The target is a class I SAM-dependent methyltransferase from Flavobacterium psychrophilum, or possibly one domain of it. Its site comprises an open β-strand edge, an adjacent helix with a largely hydrophobic face, and the surrounding loops and N-terminal segment.

Target sequence: MTRIEVLNTIINKKNVKNYLEIGVNRGKCLFNIVGPENRFAVDPFFNFNLWKKIKAGIKNSGNFKNKYFEVTSDDFFANNQTLLSKNKLDLAFIDGLHTYKQSLQDTLNTVKYLDEKGIIVLHDCNPLDHLAAYPAHSIDEARQD

Starting 75-residue minibinder: MARRRRRRRIILFSDDEGNGTLIPVASLDYSVDPEGRIRMTIRGSSDYSEDAVEAAAEFLEDLAEQLRELARRAR

Predicted starting complex, target first:
């Protein structure tokens, strides 16, 4: 399944209302999301202009509801605490993360505002290429109980 | 017991070679019980490379440690 198909399947199955995307870039994923009422887009630099937003909204009217935050993810969470507390996230997609540390920080910040049954989807990037030895599946489960 | 646990899920996906298809690598399911204690399960995919699953598991273990700290500070 593509990332768009995975996300839209979750949105439909879980009746996702509040959606966050960190790492939006050209909007290839965001603009094809269907269903959520609140759609928070976070990227320090959106690789699209006003005309692209308008065209996306014409093709998929949900995109007229997008709230665009052209800031770092750290600044987003620092400056929007009230918004996120009132609109607990049902689904977050974290894409375009380039470092292990930033991937971890974005996840932790998202968890603070995640609904009790919320889902975070991370796109596996460079942070995961580096690492070694898999802890055994059964050992991890026993350790965490 | 199961009725008192509400589970959040954090799923790591990777691209397969050259397709843009997402393949699940590992996941963390966790819940907070009524006493504020956090419980977690980490699972790796049997259909993915051992090295990728191992890297994802290390990330999720670090996340789990940080989630325990966050739960402590919230209570």
């Amino acid at each position: 399944m593509t990332r768009i198909e995975v996300l839209n399947t979750i949105i439909n199955k879980k009746n996702v209302k509040n959606y966050l995307e960190i790492g939006v870039n050209r909007g290839k994923c965001l603009f094809n999301i269907v269903g959520p009422e609140n759609r928070f887009a976070v990227d320090p630099f959106f690789n699209f202009n006003l005309w692209k937003k308008i065209k996306a909204g014409i093709k998929n009217s949900g995109n007229f509801k997008n709230k665009y935050f052209e800031v770092t993810s750290d600044d987003f969470f620092a400056n929007n605490q009230t918004l996120l507390s009132k609109n607990k996230l049902d689904l977050a997609f974290i894409d375009g993360l380039h470092t292990y540390k930033q991937s971890l920080q974005d996840t932790l910040n998202t968890v603070k505002y995640l609904d009790e049954k919320g889902i975070i989807v991370l796109h596996d990037c460079n942070p995961l290429d580096h690492l070694a030895a898999y802890p055994a599946h059964s050992i991890d489960e026993a350790r965490q109980d | 017991m199961a009725r008192r646990r509400r589970r959040r899920r954090i799923i790591l996906f990777s691209d397969d070679e050259g397709n843009g298809t997402l393949i699940p690598v590992a996941s963390l399911d966790y819940s907070v019980d009524p006493e504020g204690r956090i419980r977690m399960t980490i699972r790796g995919s049997s259909d993915y490379s051992e090295d990728a699953v191992e890297a994802a598991a290390e990330f999720l273990e670090d996340l789990a440690e940080q989630l325990r700290e966050l739960a402590r500070r919230a209570r």

The binder's first strand pairs with the target backbone at Gly118, Ile120 and Leu122, while its helix lays Phe59, Leu63 and Leu67 along the target helix that carries Tyr100 and Val111. All structures and effects on binding are computed rather than measured, and may be mistaken. Each candidate is made from the template, the best design so far, which is initially the starting design.

## Candidate 1: Y30N

The replacement Y30N, in the binder's second strand, scores far below the template. Tyr30 only grazes target Val111, and asparagine keeps no stable contact. The binder shifts: its Ile10 gains target Leu122, but Phe59 loses that residue and Glu58 loses a backbone hydrogen bond to target Tyr100. The tyrosine may support the binder's own fold, and it is retained.

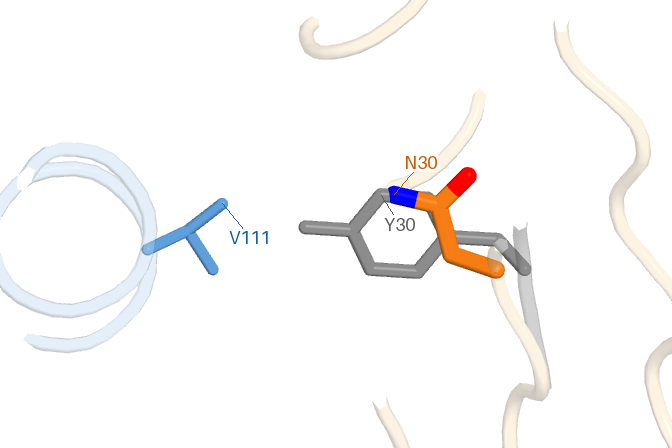
Y30N beside target Val111, with the old side chain in gray, the new one in orange and the target residue in blue. Here and below, any dashes link polar atoms that lie close in one sampled model; the text follows the consensus of the predictions, so the two can differ.

## Candidate 2: A55V

A55V, in the binder helix, leaves predicted binding about the same. Alanine brushes target Leu128, and valine, in a shifted pose, brushes both Pro127 and Leu128. The extra methyl groups appear to fit without creating firm packing, and the template is unchanged.

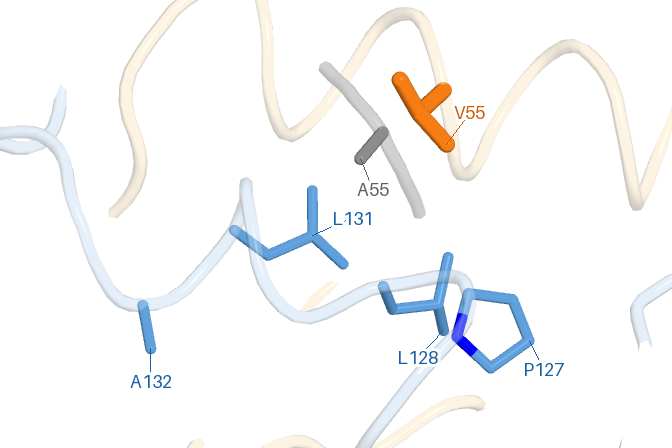
A55V with target Pro127, Leu128, Leu131 and Ala132.

## Candidate 3: F13K and V53F

Combining F13K in the first strand with V53F in the helix gives a much poorer predicted binder. In the template, Phe13 packs against target Val6 and Val121 and pairs with the Leu122 backbone, while binder Val53 meets target Tyr134. The candidate cannot be placed reliably and is dropped. A charged lysine among nonpolar side chains is a plausible cause, although the added bulk at position 53 could also contribute.

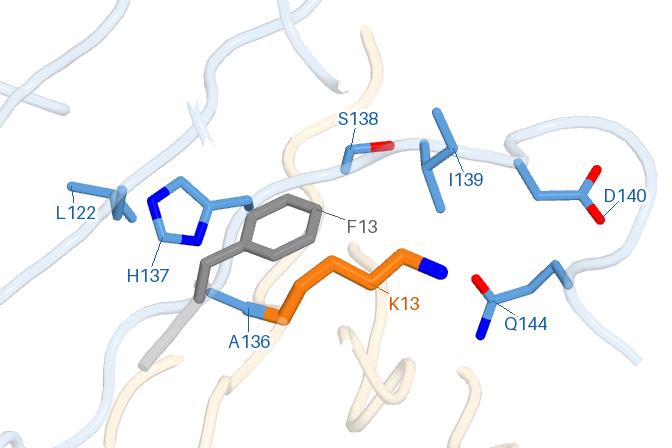
F13K with target residues including Leu122, His137 and Ile139.

## Candidate 4: T41N

With T41N in the third strand, the candidate scores about level with the template. Threonine makes only glancing contact with target Gln144, and asparagine has no persistent partner. This polar exchange seems too peripheral to matter and is not carried forward.

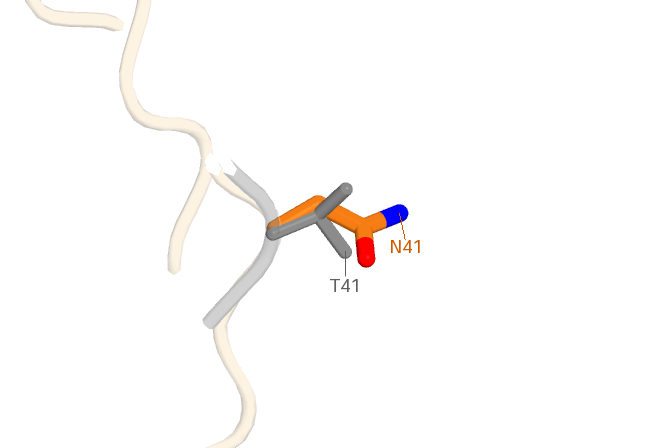
T41N, with the old binder laid onto the new pose and no target residue close enough to draw.

## Candidate 5: R6W and D15V

R6W, in the binder's N-terminal loop, and D15V, in its first strand, are together predicted to diminish binding. Arg6 forms a salt bridge with target Glu116, which tryptophan merely skims. Asp15 forms a salt bridge with target Arg3 and a hydrogen bond with His123, whereas valine hardly reaches His123. The pose also moves. Trading polar bonds for little packing may explain the decline, though the two effects cannot be separated. Neither replacement is kept.

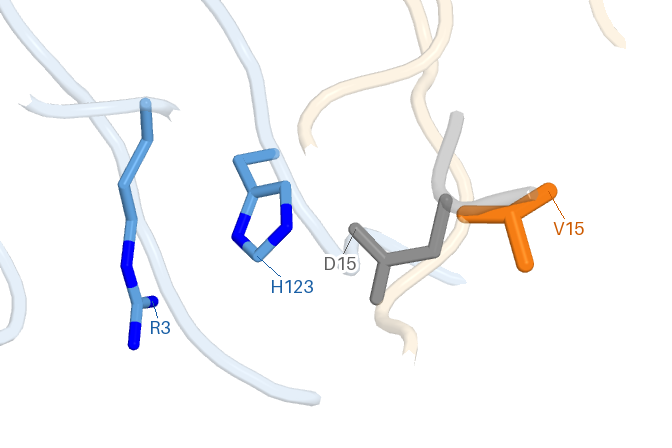
D15V with target Arg3 and His123.

## Candidate 6: L67Y

By the model, the helix replacement L67Y makes the design far less likely to bind. Leu67 rests against target Val111, and with tyrosine no dependable bound arrangement emerges. A longer, rigid side chain ending in a hydroxyl may fit this aliphatic contact poorly. Leucine stays.

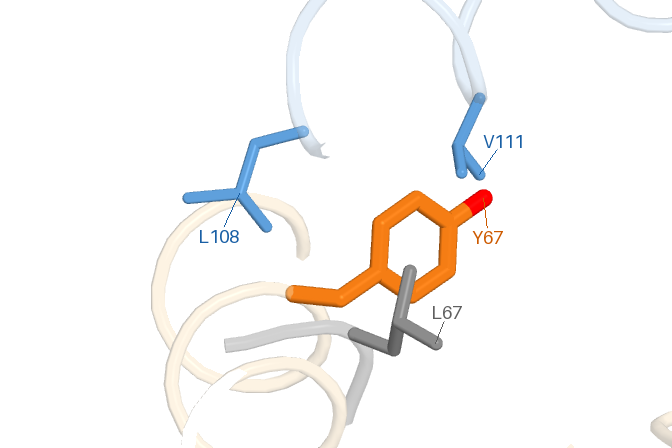
L67Y with target Leu108 and Val111.

## Candidate 7: Y30W

Y30W, in the second strand, scores below the template. Where tyrosine scarcely meets target Val111, tryptophan packs against both Val111 and Leu114. The pose shifts, and binder Ile10 gains target Leu122. These added contacts do not explain the decline. Since smaller and larger residues both fare worse, tyrosine may best preserve the binder's shape or seating, and it remains.

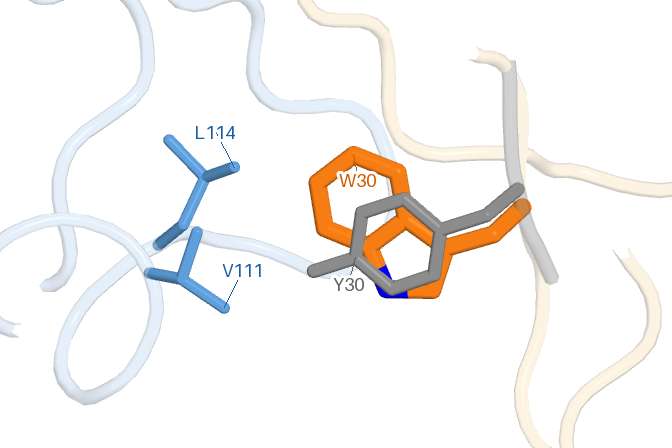
Y30W with target Val111 and Leu114.

## Candidate 8: R6E

The charge reversal R6E, in the N-terminal loop, is predicted to boost binding. Arg6 gives up its packing and salt bridge with target Glu116, and the glutamate lies against neighbouring Lys117 instead. A negative charge may suit that lysine, or ease repulsion within the binder's arginine-rich N-terminus. This candidate becomes the template.

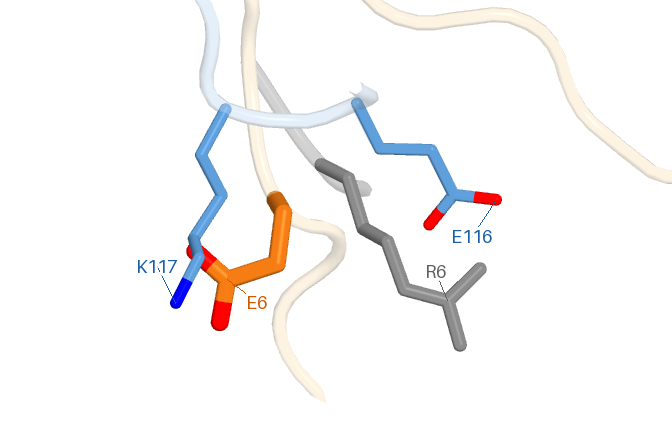
R6E with target Glu116 and Lys117.

## Candidate 9: R37K and F59H

R37K in the third strand and F59H in the helix together score far below the new template. Arg37 has no lasting target contact, whereas Phe59 nestles among target Tyr100, Ser103, Leu104 and Leu122. The candidate has no reliable placement and is set aside. The smaller, more polar histidine is the likelier cause, although neither replacement is tested alone.

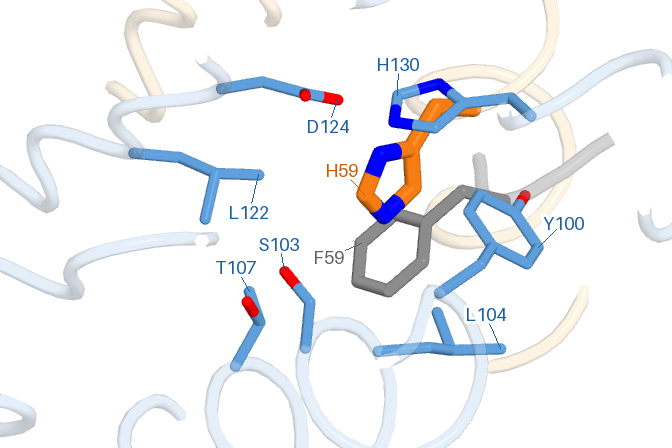
F59H with target residues including Tyr100, Ser103, Leu104 and Leu122.

## Candidate 10: R8A and A55D

A much poorer predicted binder results from R8A in the first strand with A55D in the helix. Arg8 hydrogen-bonds to the backbone of target Leu114 and Asp115 and lies along Leu114 and Glu116. In this template, binder Ala55 packs against target Leu128 and Leu131. The candidate's pose is too uncertain to interpret, but removing arginine's hydrogen bonds or placing a carboxylate against leucines could each be costly. The template stands.

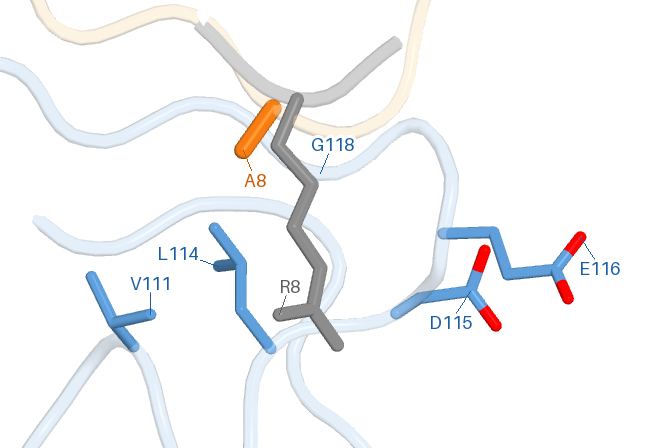
R8A with target residues including Leu114, Asp115 and Glu116.

## Candidate 11: T21D and L70M

With T21D in a loop and L70M in the helix, the design is more likely to bind, by the model. Position 21 exchanges a faint contact with target Met1 for one with Thr2. Leu70 only grazes target Leu108, whereas methionine packs against Lys112, perhaps because its flexible chain can follow the lysine's hydrocarbon stem. That is the clearer contact change, but the gain belongs to the pair, and both enter the template.

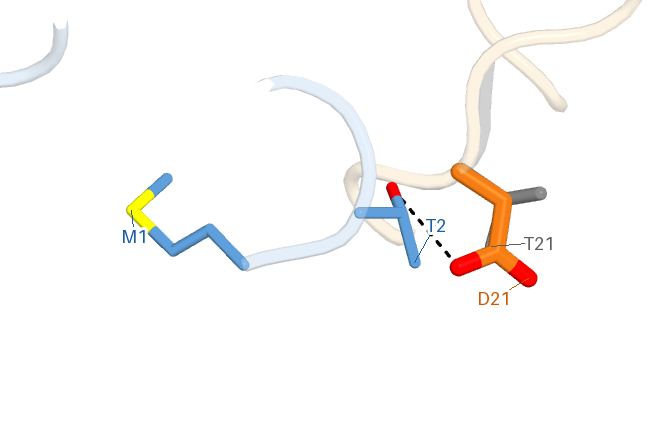
T21D with target Met1 and Thr2.

## Candidate 12: I11F

I11F, in the first strand, is predicted to diminish binding. The backbone hydrogen bonds to target Ile120 and Leu122 persist, and the ring adds packing against Ile119. The binder moves, however: its Leu12 leaves target Leu122 for Leu128, and its Val53 gains target Ile139. This rearrangement may cost more than the new contacts supply, and Ile11 is retained.

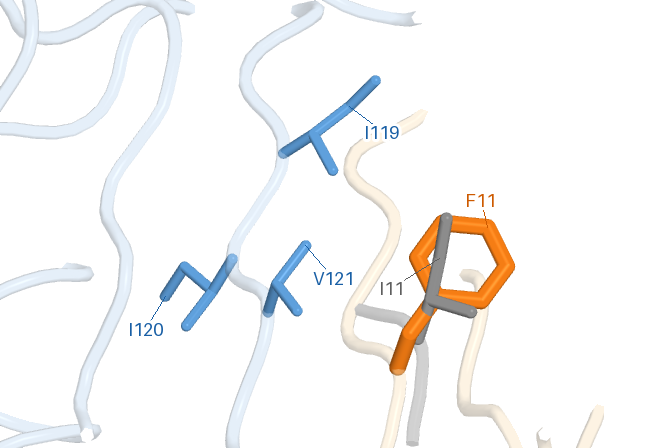
I11F with target Ile119, Ile120 and Val121.

## Candidate 13: I11W

At the same position, I11W scores about even with the template. Tryptophan preserves the backbone pairing and reaches the target's Ile10. Size alone therefore seems not to explain the phenylalanine result, and where the ring settles may matter more. The template keeps isoleucine.

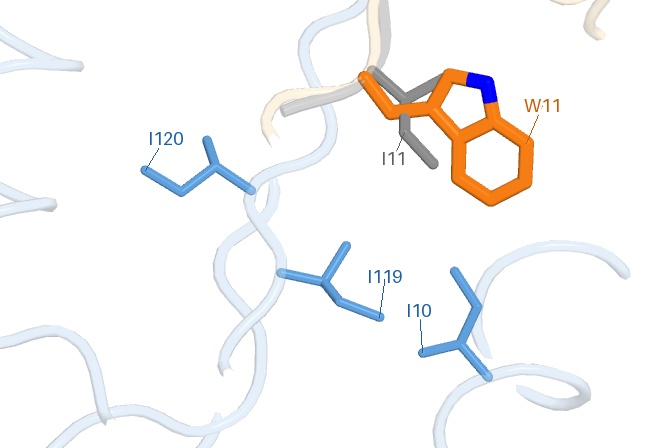
I11W with target Ile10, Ile119 and Ile120.

## Candidate 14: F59L

The helix replacement F59L is predicted to diminish binding sharply. Phenylalanine spans target Tyr100, Ser103, Leu104 and Leu122, while the leucine variant finds no well-defined position and is discarded. Hydrophobicity alone appears insufficient. Consistent with the histidine-bearing candidate, this pocket seems to favor a large, flat, nonpolar ring.

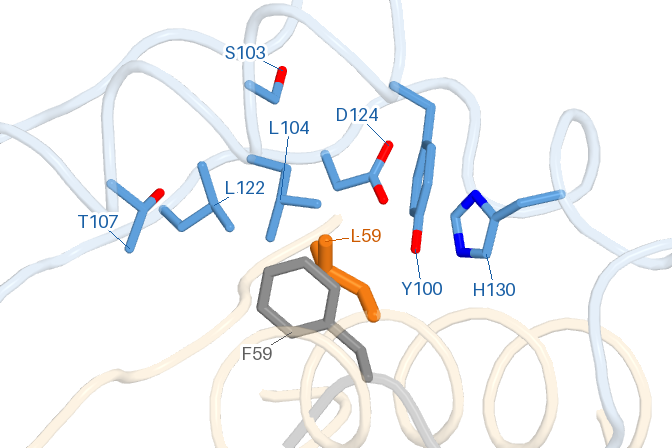
F59L with target residues including Tyr100, Ser103, Leu104 and Leu122.

## Candidate 15: L22Y and Q66L

Predicted binding changes little with L22Y in the second strand and Q66L in the helix. Tyr22 keeps leucine's packing against target Arg3 and His123, adding Val6, a hydrogen bond to His123 and backbone pairing with Met1. Leu66 retains target Leu108 and adds Leu104. Binder Phe13 and Asp21 gain hydrogen bonds to the backbones of target Asp124 and Met1, respectively, but binder Asp15 loses its hold on His123. Gains and losses may cancel, and neither replacement is adopted.

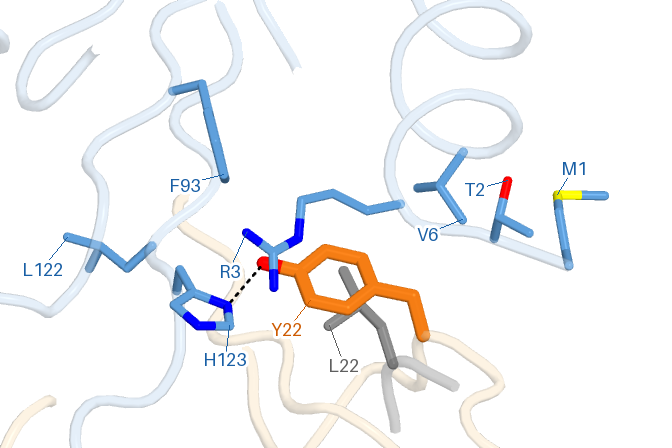
L22Y with target residues including Met1, Arg3, Val6 and His123.

## Candidate 16: D15S and G20H

D15S in the first strand and G20H in a loop yield a comparable predicted binder. Serine keeps the hydrogen bond to target His123 but loses the packing there and the salt bridge with Arg3. Histidine, like glycine, only skims target Thr2 and Arg3. The salt bridge thus seems dispensable, at least in this combination. The template is unchanged.

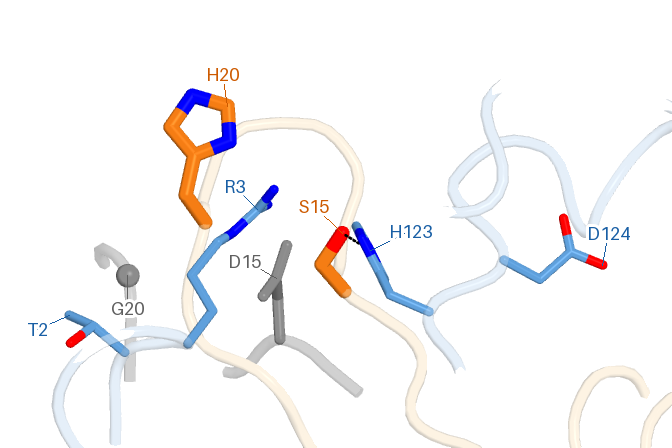
D15S and G20H with target Thr2, Arg3, His123 and Asp124.

## Candidate 17: I10V and L63V

I10V in the first strand and L63V in the helix together score above the template. Position 10 keeps target Ile120 and trades Thr107 for Leu122, while position 63 keeps target Thr107 and releases Leu104 and Leu108. Further along the strand, binder Phe13 and Ser14 gain hydrogen bonds to the target Asp124 backbone, and Ser14 packs against target Pro127. The smaller side chains may let the strand settle and extend its pairing. Their separate effects are unknown, and both are kept.

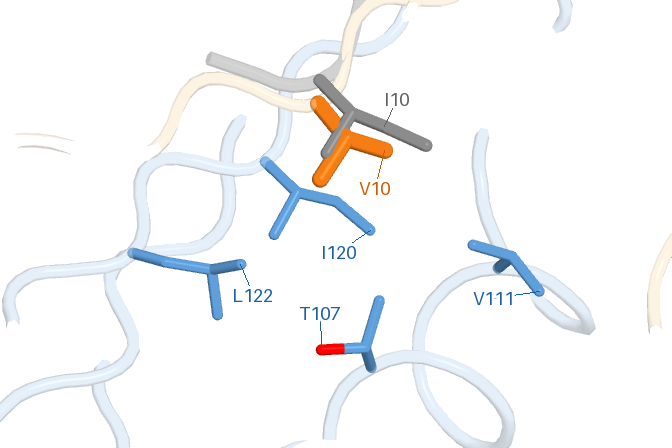
I10V with target Thr107, Val111, Ile120 and Leu122.

## The resulting design

Candidate 17 is the best overall. It carries R6E, I10V, T21D, L63V and L70M, and scores far above the starting design.

Final sequence: MARRRERRRVILFSDDEGNGDLIPVASLDYSVDPEGRIRMTIRGSSDYSEDAVEAAAEFLEDVAEQLREMARRAR

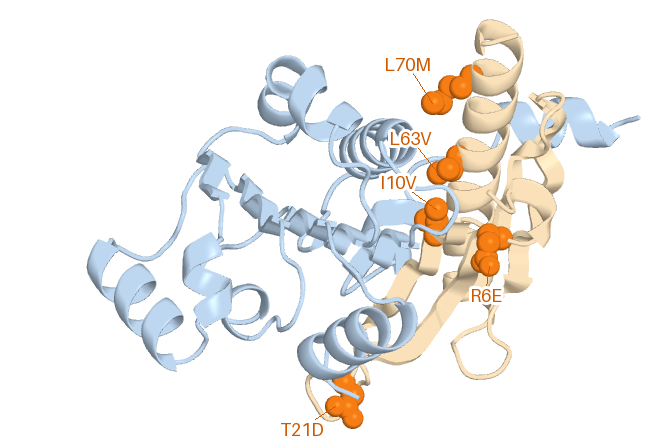
The whole final complex, with the target in pale blue, the binder in pale orange and side chains that differ from the start as orange spheres.

The predictions favor a binder strand that pairs with the target backbone from Gly118 to Asp124, through binder positions 9, 11 and 13. In the best design, Phe13 covers target Val6 and Val121, Arg8 bonds to the backbone of target Leu114 and Asp115, and a polar residue at position 15 bonds to target His123. Glutamate is preferred to arginine at position 6, beside target Lys117.

On the binder helix, they favor phenylalanine at position 59, against target Tyr100 and Leu104, leucine at 67, against target Val111, and a small nonpolar residue at 55. Valines at 10 and 63 are favored as a pair, as are Asp21 and Met70.

The predictions argue against leucine at 59, tyrosine at 67, phenylalanine at 11, and exchanging Tyr30 for asparagine or tryptophan. Charges at 13 or 55 and histidine at 59 also look unfavorable, although that evidence comes from paired replacements. Larger side chains that add contacts often bring no predicted gain, so this target appears to reward a fit that preserves strand pairing and helix packing together.